The target is molybdenum cofactor guanylyltransferase from Burkholderiales.

Target sequence: MTASSRQQVTGCLLAGGEGRRMGGRDKGLVPYQGRPLAAWVLDRLVAQTGTQFAVANRNLPDYANLLQQAHATPPSGVPAVLPDAPDLPVASGPLAGIVTALRHTATPWLMVTPCDTPHLPDDLVERLLAEAERCGAEAVVPSTIDPDGHQRRHWVCVLLRQRVSARLAAMFAQDERKLRVCIQALNWTSVSFADANGFDNINSLETLNGRN

Starting binder sequence: MSSRSDLSPEEKKRYLEENPDVREEFSEIFAKIAANGGLFSGLSEDDLEFLRENEPYYYYFYYYYWRQ

Modelled complex:
């Protein structure tokens, strides 16, 4: 991936959208191999995008520290960490954070990642962007084949053309909350990746650790 | 006192309008953030504690008072 191509893309880490007051974990801050899960994700974003920031609704100073440690470069005029925009409807799920992120994206593309996928491929953004340019897609989603032969699409790990911002916001304002449905209403496609483990999240990783 | 998730946008607006000392502290903090390219590296421990205590007002201040 060229330095010029990387500068076309803003990377956004979505810290968990869990608004539970009852002590739900902040998944990005869970330790994994000596570092918070989000630290691993941020390293991948910094390596593959030109600017980076995070959307987090709690623990803002903690996430800001992780972006600093990863040597992130926030977009001009944008703080390293922002919560969901306050004028958006209150809802669970990633869509409010993605709409917020698109509002603060000055590059043609936004790469969205979950905070708890520490093994993202080193060629993730390069391959998604190449496919978007090849076929003219506005949204590109990575896919993998799991051991039982089923295709899995990783919807929260999506490359979005910035100009879809108004359409996603409109669907969200009309009560659509499922990110998959919103992406499928766009000119979208997917790219197959060979290593299914590259998209393992905290639930998958904890299941493997808990087998003892 | 009230939960962050319970505050309406109008309640956030009113609080910031009625508390100029909070607005001034946010302004100083965002000036430090901007001076460091969006990073929080210039913030003191007192600044970080202020942000923790005032998280519900952060985006509203940023968007309506700072960014304009």
């Amino acid at each position: 991936m060229t330095a010029s191509s990387r500068q076309q893309v803003t990377g956004c880490l979505l810290a968990g959208g869990e608004g539970r007051r009852m002590g739900g974990r902040d998944k990005g801050l869970v330790p994994y191999q000596g570092r918070p899960l989000a630290a691993w994700v941020l390293d991948r974003l910094v390596a593959q995008t030109g600017t980076q920031f995070a959307v987090a609704n709690r623990n803002l100073p903690d996430y800001a520290n992780l972006l600093q440690q990863a040597h992130a470069t926030p977009p001009s005029g944008v703080p390293a960490v922002l919560p969901d925009a306050p004028d958006l409807p209150v809802a669970s799920g990633p869509l409010a954070g993605i709409v917020t992120a698109l509002r603060h994206t000055a590059t043609p593309w936004l790469m969205v990642t979950p905070c708890d996928t520490p093994h993202l491929p080193d060629d993730l953004v390069e391959r998604l962007l190449a496919e978007a340019e090849r076929c003219g897609a506005e949204a590109v989603v990575p896919s993998t084949i799991d051991p039982d032969g089923h295709q899995r699409r990783h919807w929260v790990c999506v490359l979005l053309r910035q100009r879809v911002s108004a359409r996603l916001a409109a669907m969200f304002a009309q009560d659509e909350r499922k990110l998959r449905v919103c992406i499928q209403a766009l000119n979208w496609t997917s790219v197959s990746f060979a290593d299914a483990n590259g998209f393992d999240n905290i639930n998958s990783l904890e299941t493997l650790n808990g087998r003892n | 006192m009230s939960s962050r998730s319970d505050l309406s946008p109008e309640e956030k607006k009113r609080y910031l309008e009625e508390n100029p000392d909070v607005r001034e502290e946010f302004s100083e903090i965002f000036a430090k953030i901007a001076a460091n390219g969006g990073l929080f590296s210039g913030l003191s421990e007192d600044d970080l504690e202020f942000l923790r205590e005032n998280e519900p007002y952060y985006y509203y201040f940023y968007y309506y008072y700072w960014r304009q």

Binding has not been measured; all structures and outcomes described here are computed predictions.

The first mutant, p.Asp6Glu+p.Glu55Val+p.Tyr58Lys, is made from the starting binder, which serves as the reference. Asp6 has no steady contact. In the binder's fourth helix, Glu55 hydrogen-bonds to the backbone of target Asn59 and Leu60, while Tyr58 lies against target Leu60, Leu82 and Pro83 and hydrogen-bonds to the Val81 backbone. Following these swaps, the binder is predicted to bind far less tightly. No reliable pose emerges. Valine has no side-chain hydrogen bonds to offer and lysine brings charge to a nonpolar patch, so either could be responsible.

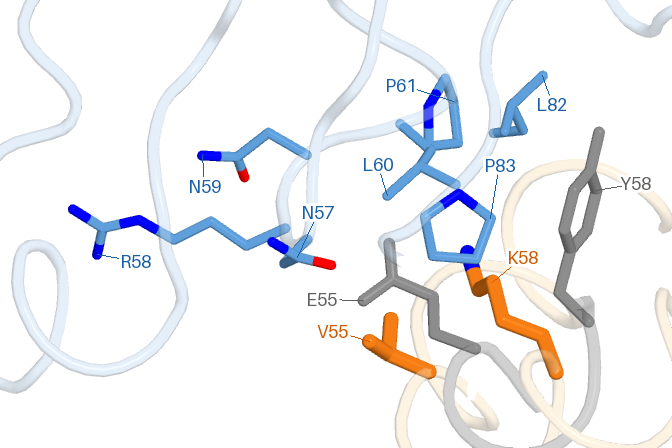
The p.Tyr58Lys and p.Glu55Val swaps near target Asn59, Leu60, Leu82 and Pro83, with old side chains gray, new ones orange and target residues blue. Only one of the repeated predictions is pictured each time, with dashes for its possible hydrogen bonds; a bond that most other predictions lack is treated as absent in the text.

In p.Ile33Leu+p.Leu48His+p.Tyr60Glu, the original Ile33, in the third helix, rests on target Pro79. In the fourth helix, Leu48 meets target Pro61 and Tyr60 grazes target Pro86. Relative to the reference, the swaps greatly weaken the predicted association. The binder cannot be placed with confidence. Polar replacements may suit the proline rings poorly, but no swap is isolated.

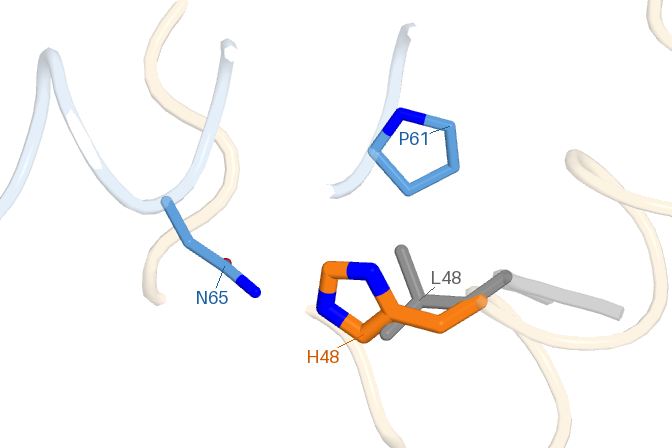
The p.Leu48His swap beside target Pro61 and Asn65.

Mutant p.Asp6Glu+p.Leu48Lys+p.Arg52Gln changes the noncontacting Asp6 and both helical residues that cover target Pro61. The predicted outcome for target engagement is a loss. Lys48 and Gln52 still reach Pro61, and Glu6 brushes target Val90. The contacts do not explain the loss, although lysine may cover a proline less well than leucine does.

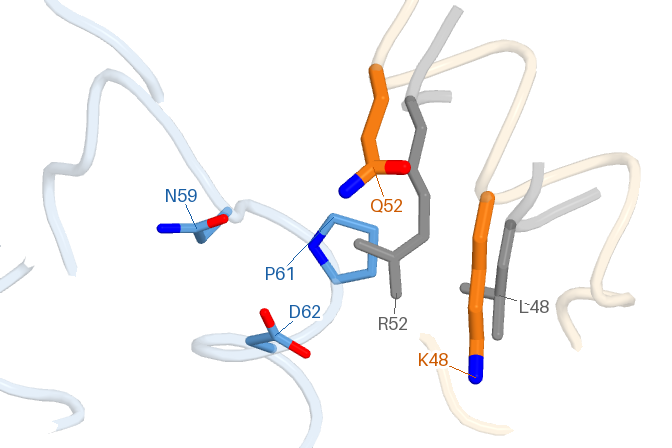
The p.Arg52Gln and p.Leu48Lys swaps near target Asn59, Pro61 and Asp62.

Mutant p.Gly38Ala+p.Arg52Tyr+p.Tyr60Phe alters the binder's loop residue Gly38, which makes a backbone-to-backbone hydrogen bond with target Ala80. Arg52 lies on target Pro61, and Tyr60 is at the edge of target Pro86. After these swaps, the modelled binder holds on far more loosely than the reference. Its position is unresolved. Even a methyl group might disturb the close backbone approach at position 38, though the other swaps may contribute.

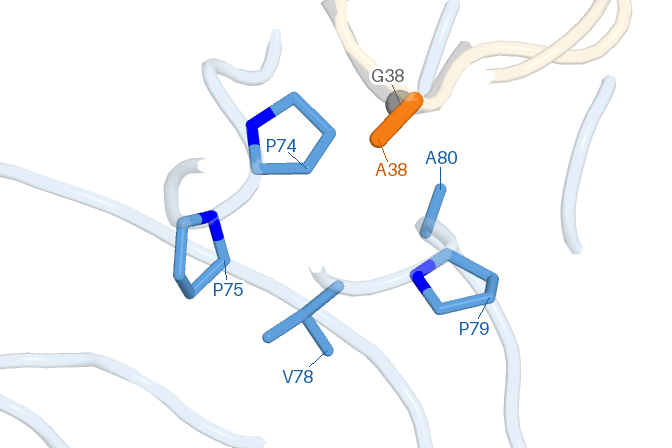
The p.Gly38Ala swap near target Pro74, Pro79 and Ala80.

The single swap p.Phe40Ile replaces a ring in the same binder loop that sits on target Ala64. Following it, the binder is expected to bind less tightly. Ile40 touches target Ala64 and Asn65, and binder Leu39 and Ser41 gain contacts with target Gln68, but Leu48 leaves target Pro61. The branched side chain probably seats the loop differently, at a cost the new contacts do not repay.

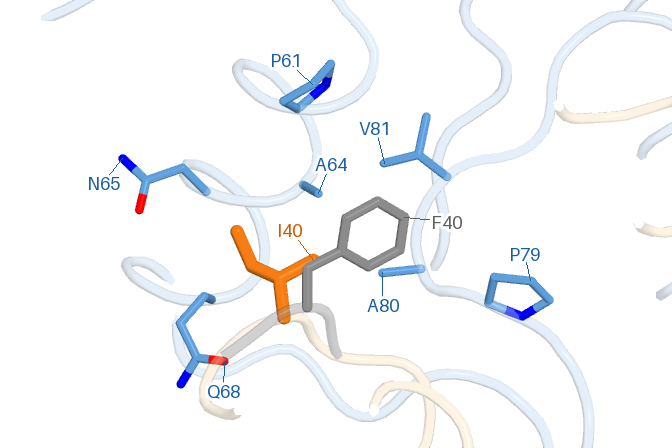
The p.Phe40Ile swap among target Pro61, Ala64, Asn65 and Gln68.

Mutant p.Gly38Val changes only the glycine paired with the backbone of target Ala80. Relative to the reference, it sharply weakens the computed association. No credible complex forms in the model. Together with the alanine-containing mutant, this suggests that the loop needs glycine's small size or its freedom of backbone angles.

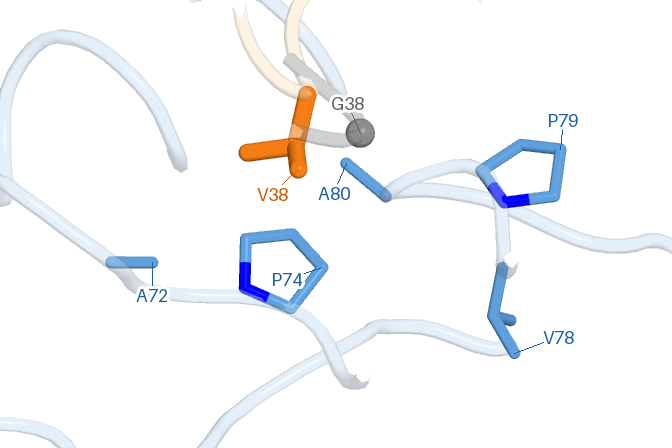
The p.Gly38Val swap near target Val78, Pro79 and Ala80.

In p.Ile33Trp, the residue replaced is the isoleucine resting on target Pro79. The outcome for engagement is a large predicted loss. The pose becomes uncertain. The indole may be too bulky here; since the leucine-containing mutant also fares badly, shape could matter as well as size.

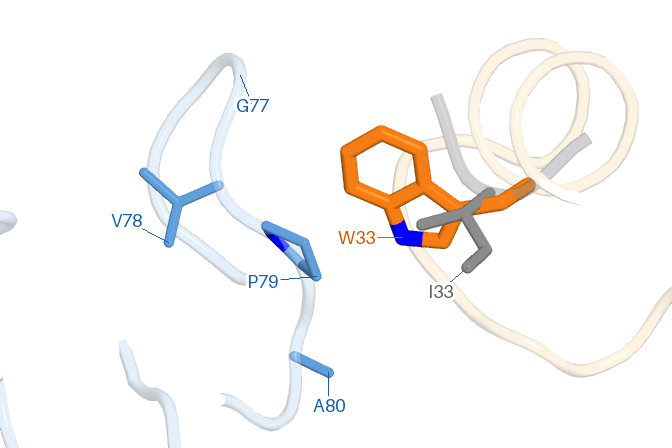
The p.Ile33Trp swap facing target Gly77, Val78, Pro79 and Ala80.

Mutant p.Ser5Trp+p.Gly37Pro+p.Phe40Asp replaces Ser5, which has no stable contact, Gly37, which skims target Pro74, and Phe40, which covers target Ala64. After these swaps, the predicted hold is much looser than that of the reference. No dependable placement is found. Proline could distort the loop next to Gly38, and aspartate puts a charge where a nonpolar ring was, but their effects cannot be separated.

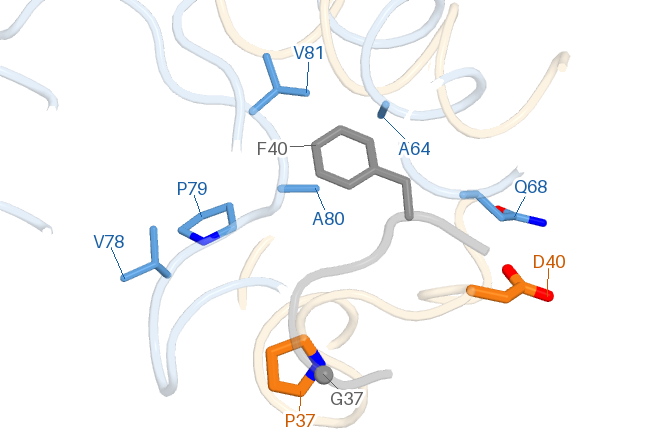
The p.Gly37Pro and p.Phe40Asp swaps, overlaid on the reference pose, near target Ala64, Gln68, Pro79 and Ala80.

In p.Ser3Asp+p.Phe30His+p.Phe40Trp, the original Ser3 makes no lasting contact, Phe30 in the third helix meets target Pro79, and Phe40 meets target Ala64. Following the swaps, the binder is predicted to bind less tightly. The pose shifts: His30 keeps Pro79, but Trp40 only grazes target Pro61. Binder Ile33, Leu48 and Arg52 lose their proline contacts, while Glu55, Tyr59 and Tyr62 gain contacts. The larger ring at position 40 may displace the binder, although it is not tested alone.

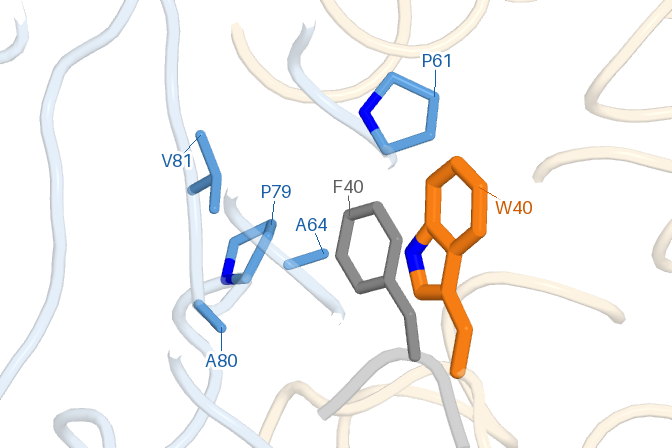
The p.Phe40Trp swap near target Pro61, Ala64 and Ala80.

Mutant p.Tyr62Leu removes a fourth-helix tyrosine that lies against target Pro79, Leu82 and His104 and hydrogen-bonds to the backbone of target Gly77. Relative to the reference, the swap weakens the predicted association. Leu62 retains only Pro79, and binder Tyr58 loses target Leu82, although binder Tyr63 and Tyr64 gain target Pro86. Leucine apparently lacks the reach and the hydroxyl to bridge this site.

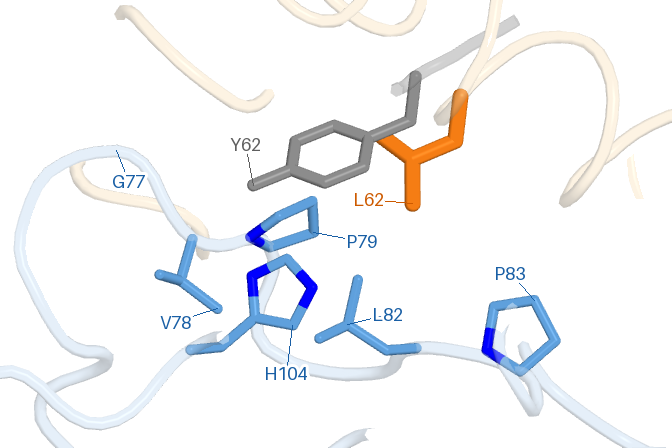
The p.Tyr62Leu swap among target Gly77, Pro79, Leu82 and His104.

Mutant p.Tyr62His puts a smaller, polar ring in place of the same bridging tyrosine. The modelled outcome for engagement is a large loss. The binder has no well-defined pose. Histidine probably neither reaches target Gly77 nor supplies the nonpolar surface that leucine partly preserves.

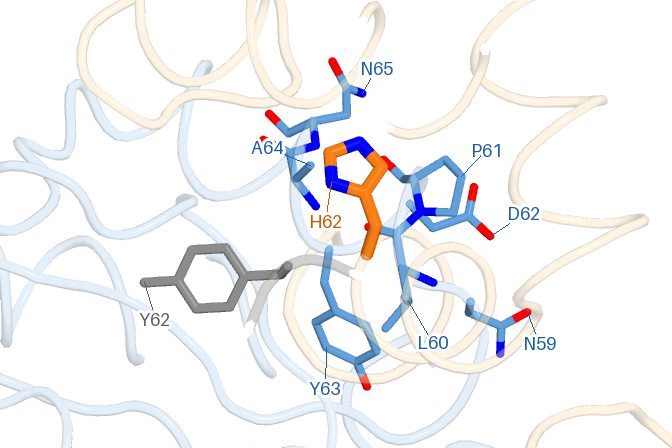
The p.Tyr62His swap, overlaid on the reference pose, with target residues Asn59 to Asn65.

Mutant p.Arg67Glu reverses a charge at the end of the fourth helix, where Arg67 only brushes target His104. After the swap, the binder is expected to hold on far more loosely than the reference. No trustworthy pose results. So marginal a contact does not account for an effect this large.

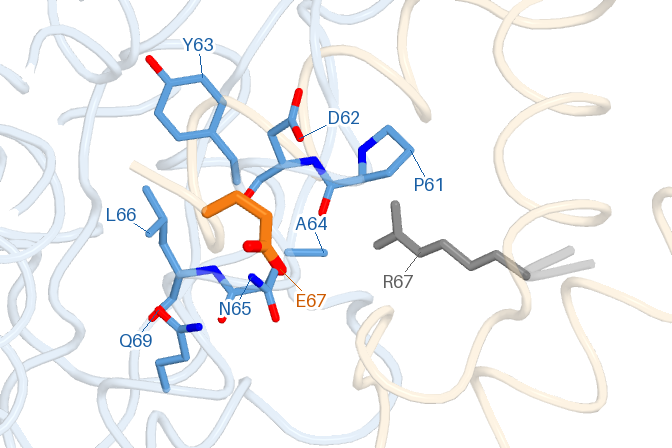
The p.Arg67Glu swap, overlaid on the reference pose, with target Pro61 to Leu66 and Gln69.

Mutant p.Ser41Gln+p.Tyr58Trp+p.Tyr62Phe changes loop residue Ser41, which lightly touches target Gln68, and the tyrosines that flank target Leu82 and hydrogen-bond to the backbone at target Val81 and Gly77. Following these swaps, predicted binding is much weaker. The model cannot settle on a placement. Both hydroxyls are gone, so aromatic character alone may be insufficient, though the added bulk could also matter.

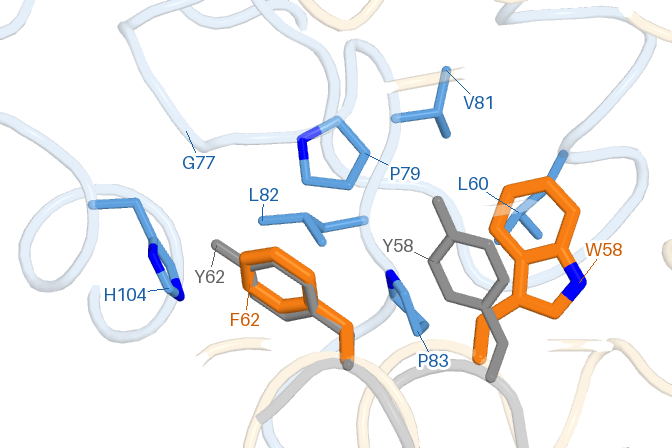
The p.Tyr58Trp and p.Tyr62Phe swaps around target Leu60, Gly77, Val81, Leu82 and His104.

In p.Ser3Ala+p.Glu55Gln+p.Tyr59Ala, the original Ser3 has no steady partner, and Glu55 bonds to the backbone of target Asn59 and Leu60. Binder Tyr59 spreads over target Leu82, Pro83, Ala85 and Pro86 and hydrogen-bonds to target His104. Relative to the reference, the swaps greatly strengthen the predicted association, and this mutant becomes the reference. Gln55 bonds to the backbone of target Asn57 and still lies on Leu60, while Ala59 touches only Pro83. Binder Tyr62 trades its Gly77 bond for one with His104, Tyr63 settles on Ala85 and Pro86, and Leu48 leaves target Pro61. Alanine may relieve crowding, and glutamine's amide can donate a hydrogen bond to a backbone carbonyl, but no single swap can be credited.

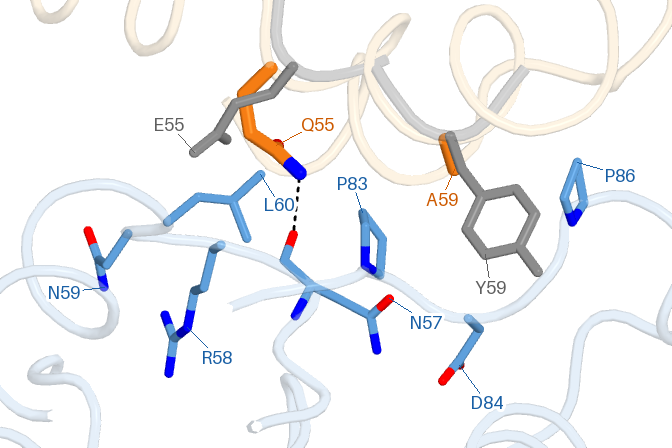
The p.Tyr59Ala and p.Glu55Gln swaps near target Asn57, Leu60, Pro83 and Pro86.

Mutant p.Tyr63Glu, built on this new reference, replaces the fourth-helix ring now touching target Ala85, Pro86 and His104. The predicted outcome for engagement is an improvement, and the swap is carried into the reference. Glu63 keeps only Pro86. Binder Leu48 regains target Pro61, and Tyr62 exchanges its His104 bond for the earlier one to target Gly77, while Phe30 loses target Pro79. Removing the ring may let the helix seat more favorably; no salt bridge appears to explain the gain.

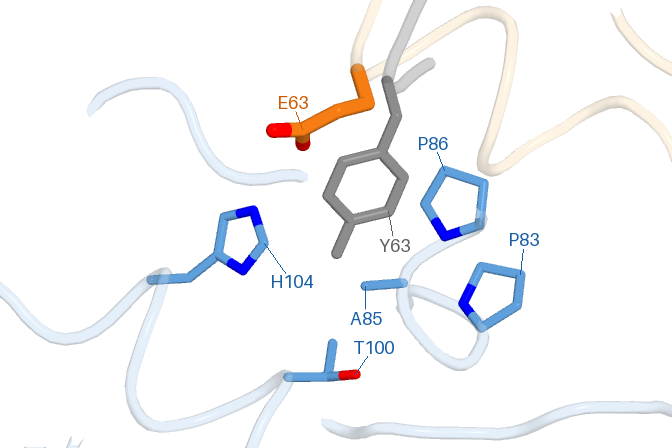
The p.Tyr63Glu swap near target Ala85, Pro86 and His104.

Mutant p.Leu39Asp changes the binder loop leucine that rests on target Pro74. After the swap, the modelled binder holds on more loosely than the reference, which is retained. Asp39 only skims target Gln68 and Pro74, although binder Phe30 regains target Pro79 and Phe40 gains target Ala80. A short, charged side chain is probably a poor cover for the proline ring.

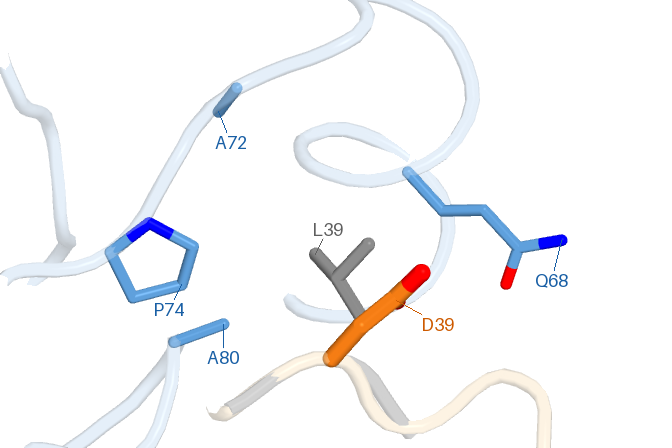
The p.Leu39Asp swap near target Gln68, Ala72 and Pro74.

The best design overall is p.Ser3Ala+p.Glu55Gln+p.Tyr59Ala+p.Tyr63Glu, with a confidently modelled interface and much stronger predicted binding than the starting binder.

Final binder sequence: MSARSDLSPEEKKRYLEENPDVREEFSEIFAKIAANGGLFSGLSEDDLEFLRENQPYYAYFYEYYWRQ

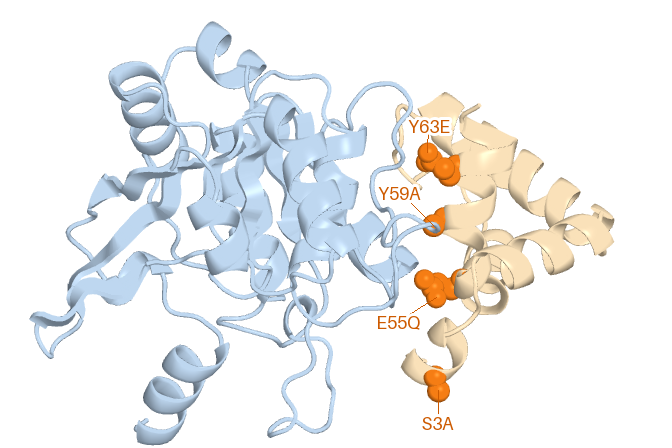
The whole final complex, with the target pale blue, the binder pale orange and side chains that differ from the start as orange spheres.

The predictions favor a binder that covers this target's prolines and neighboring nonpolar residues while hydrogen-bonding to its loop backbone. Single swaps support keeping binder Tyr62 across target Gly77, Pro79, Leu82 and His104, Gly38 against target Ala80, and Ile33, Leu39 and Phe40 on target Pro79, Pro74 and Ala64, respectively. Combined swaps give less direct support to Tyr58, which spans target Leu60 to Pro83 across the site, and to Leu48 and Arg52 over target Pro61.

The predictions also favor a hydrogen-bonding glutamine at binder position 55 together with a small alanine at 59, and glutamate over tyrosine at 63, leaving binder Tyr60, Glu63 and Tyr64 to meet target Pro86. More aromatic surface is therefore not always an advantage. They disfavor a side chain at 38, tryptophan at 33, aspartate at 39, isoleucine at 40, smaller replacements for Tyr62 and, for reasons the contacts leave open, charge reversal at Arg67.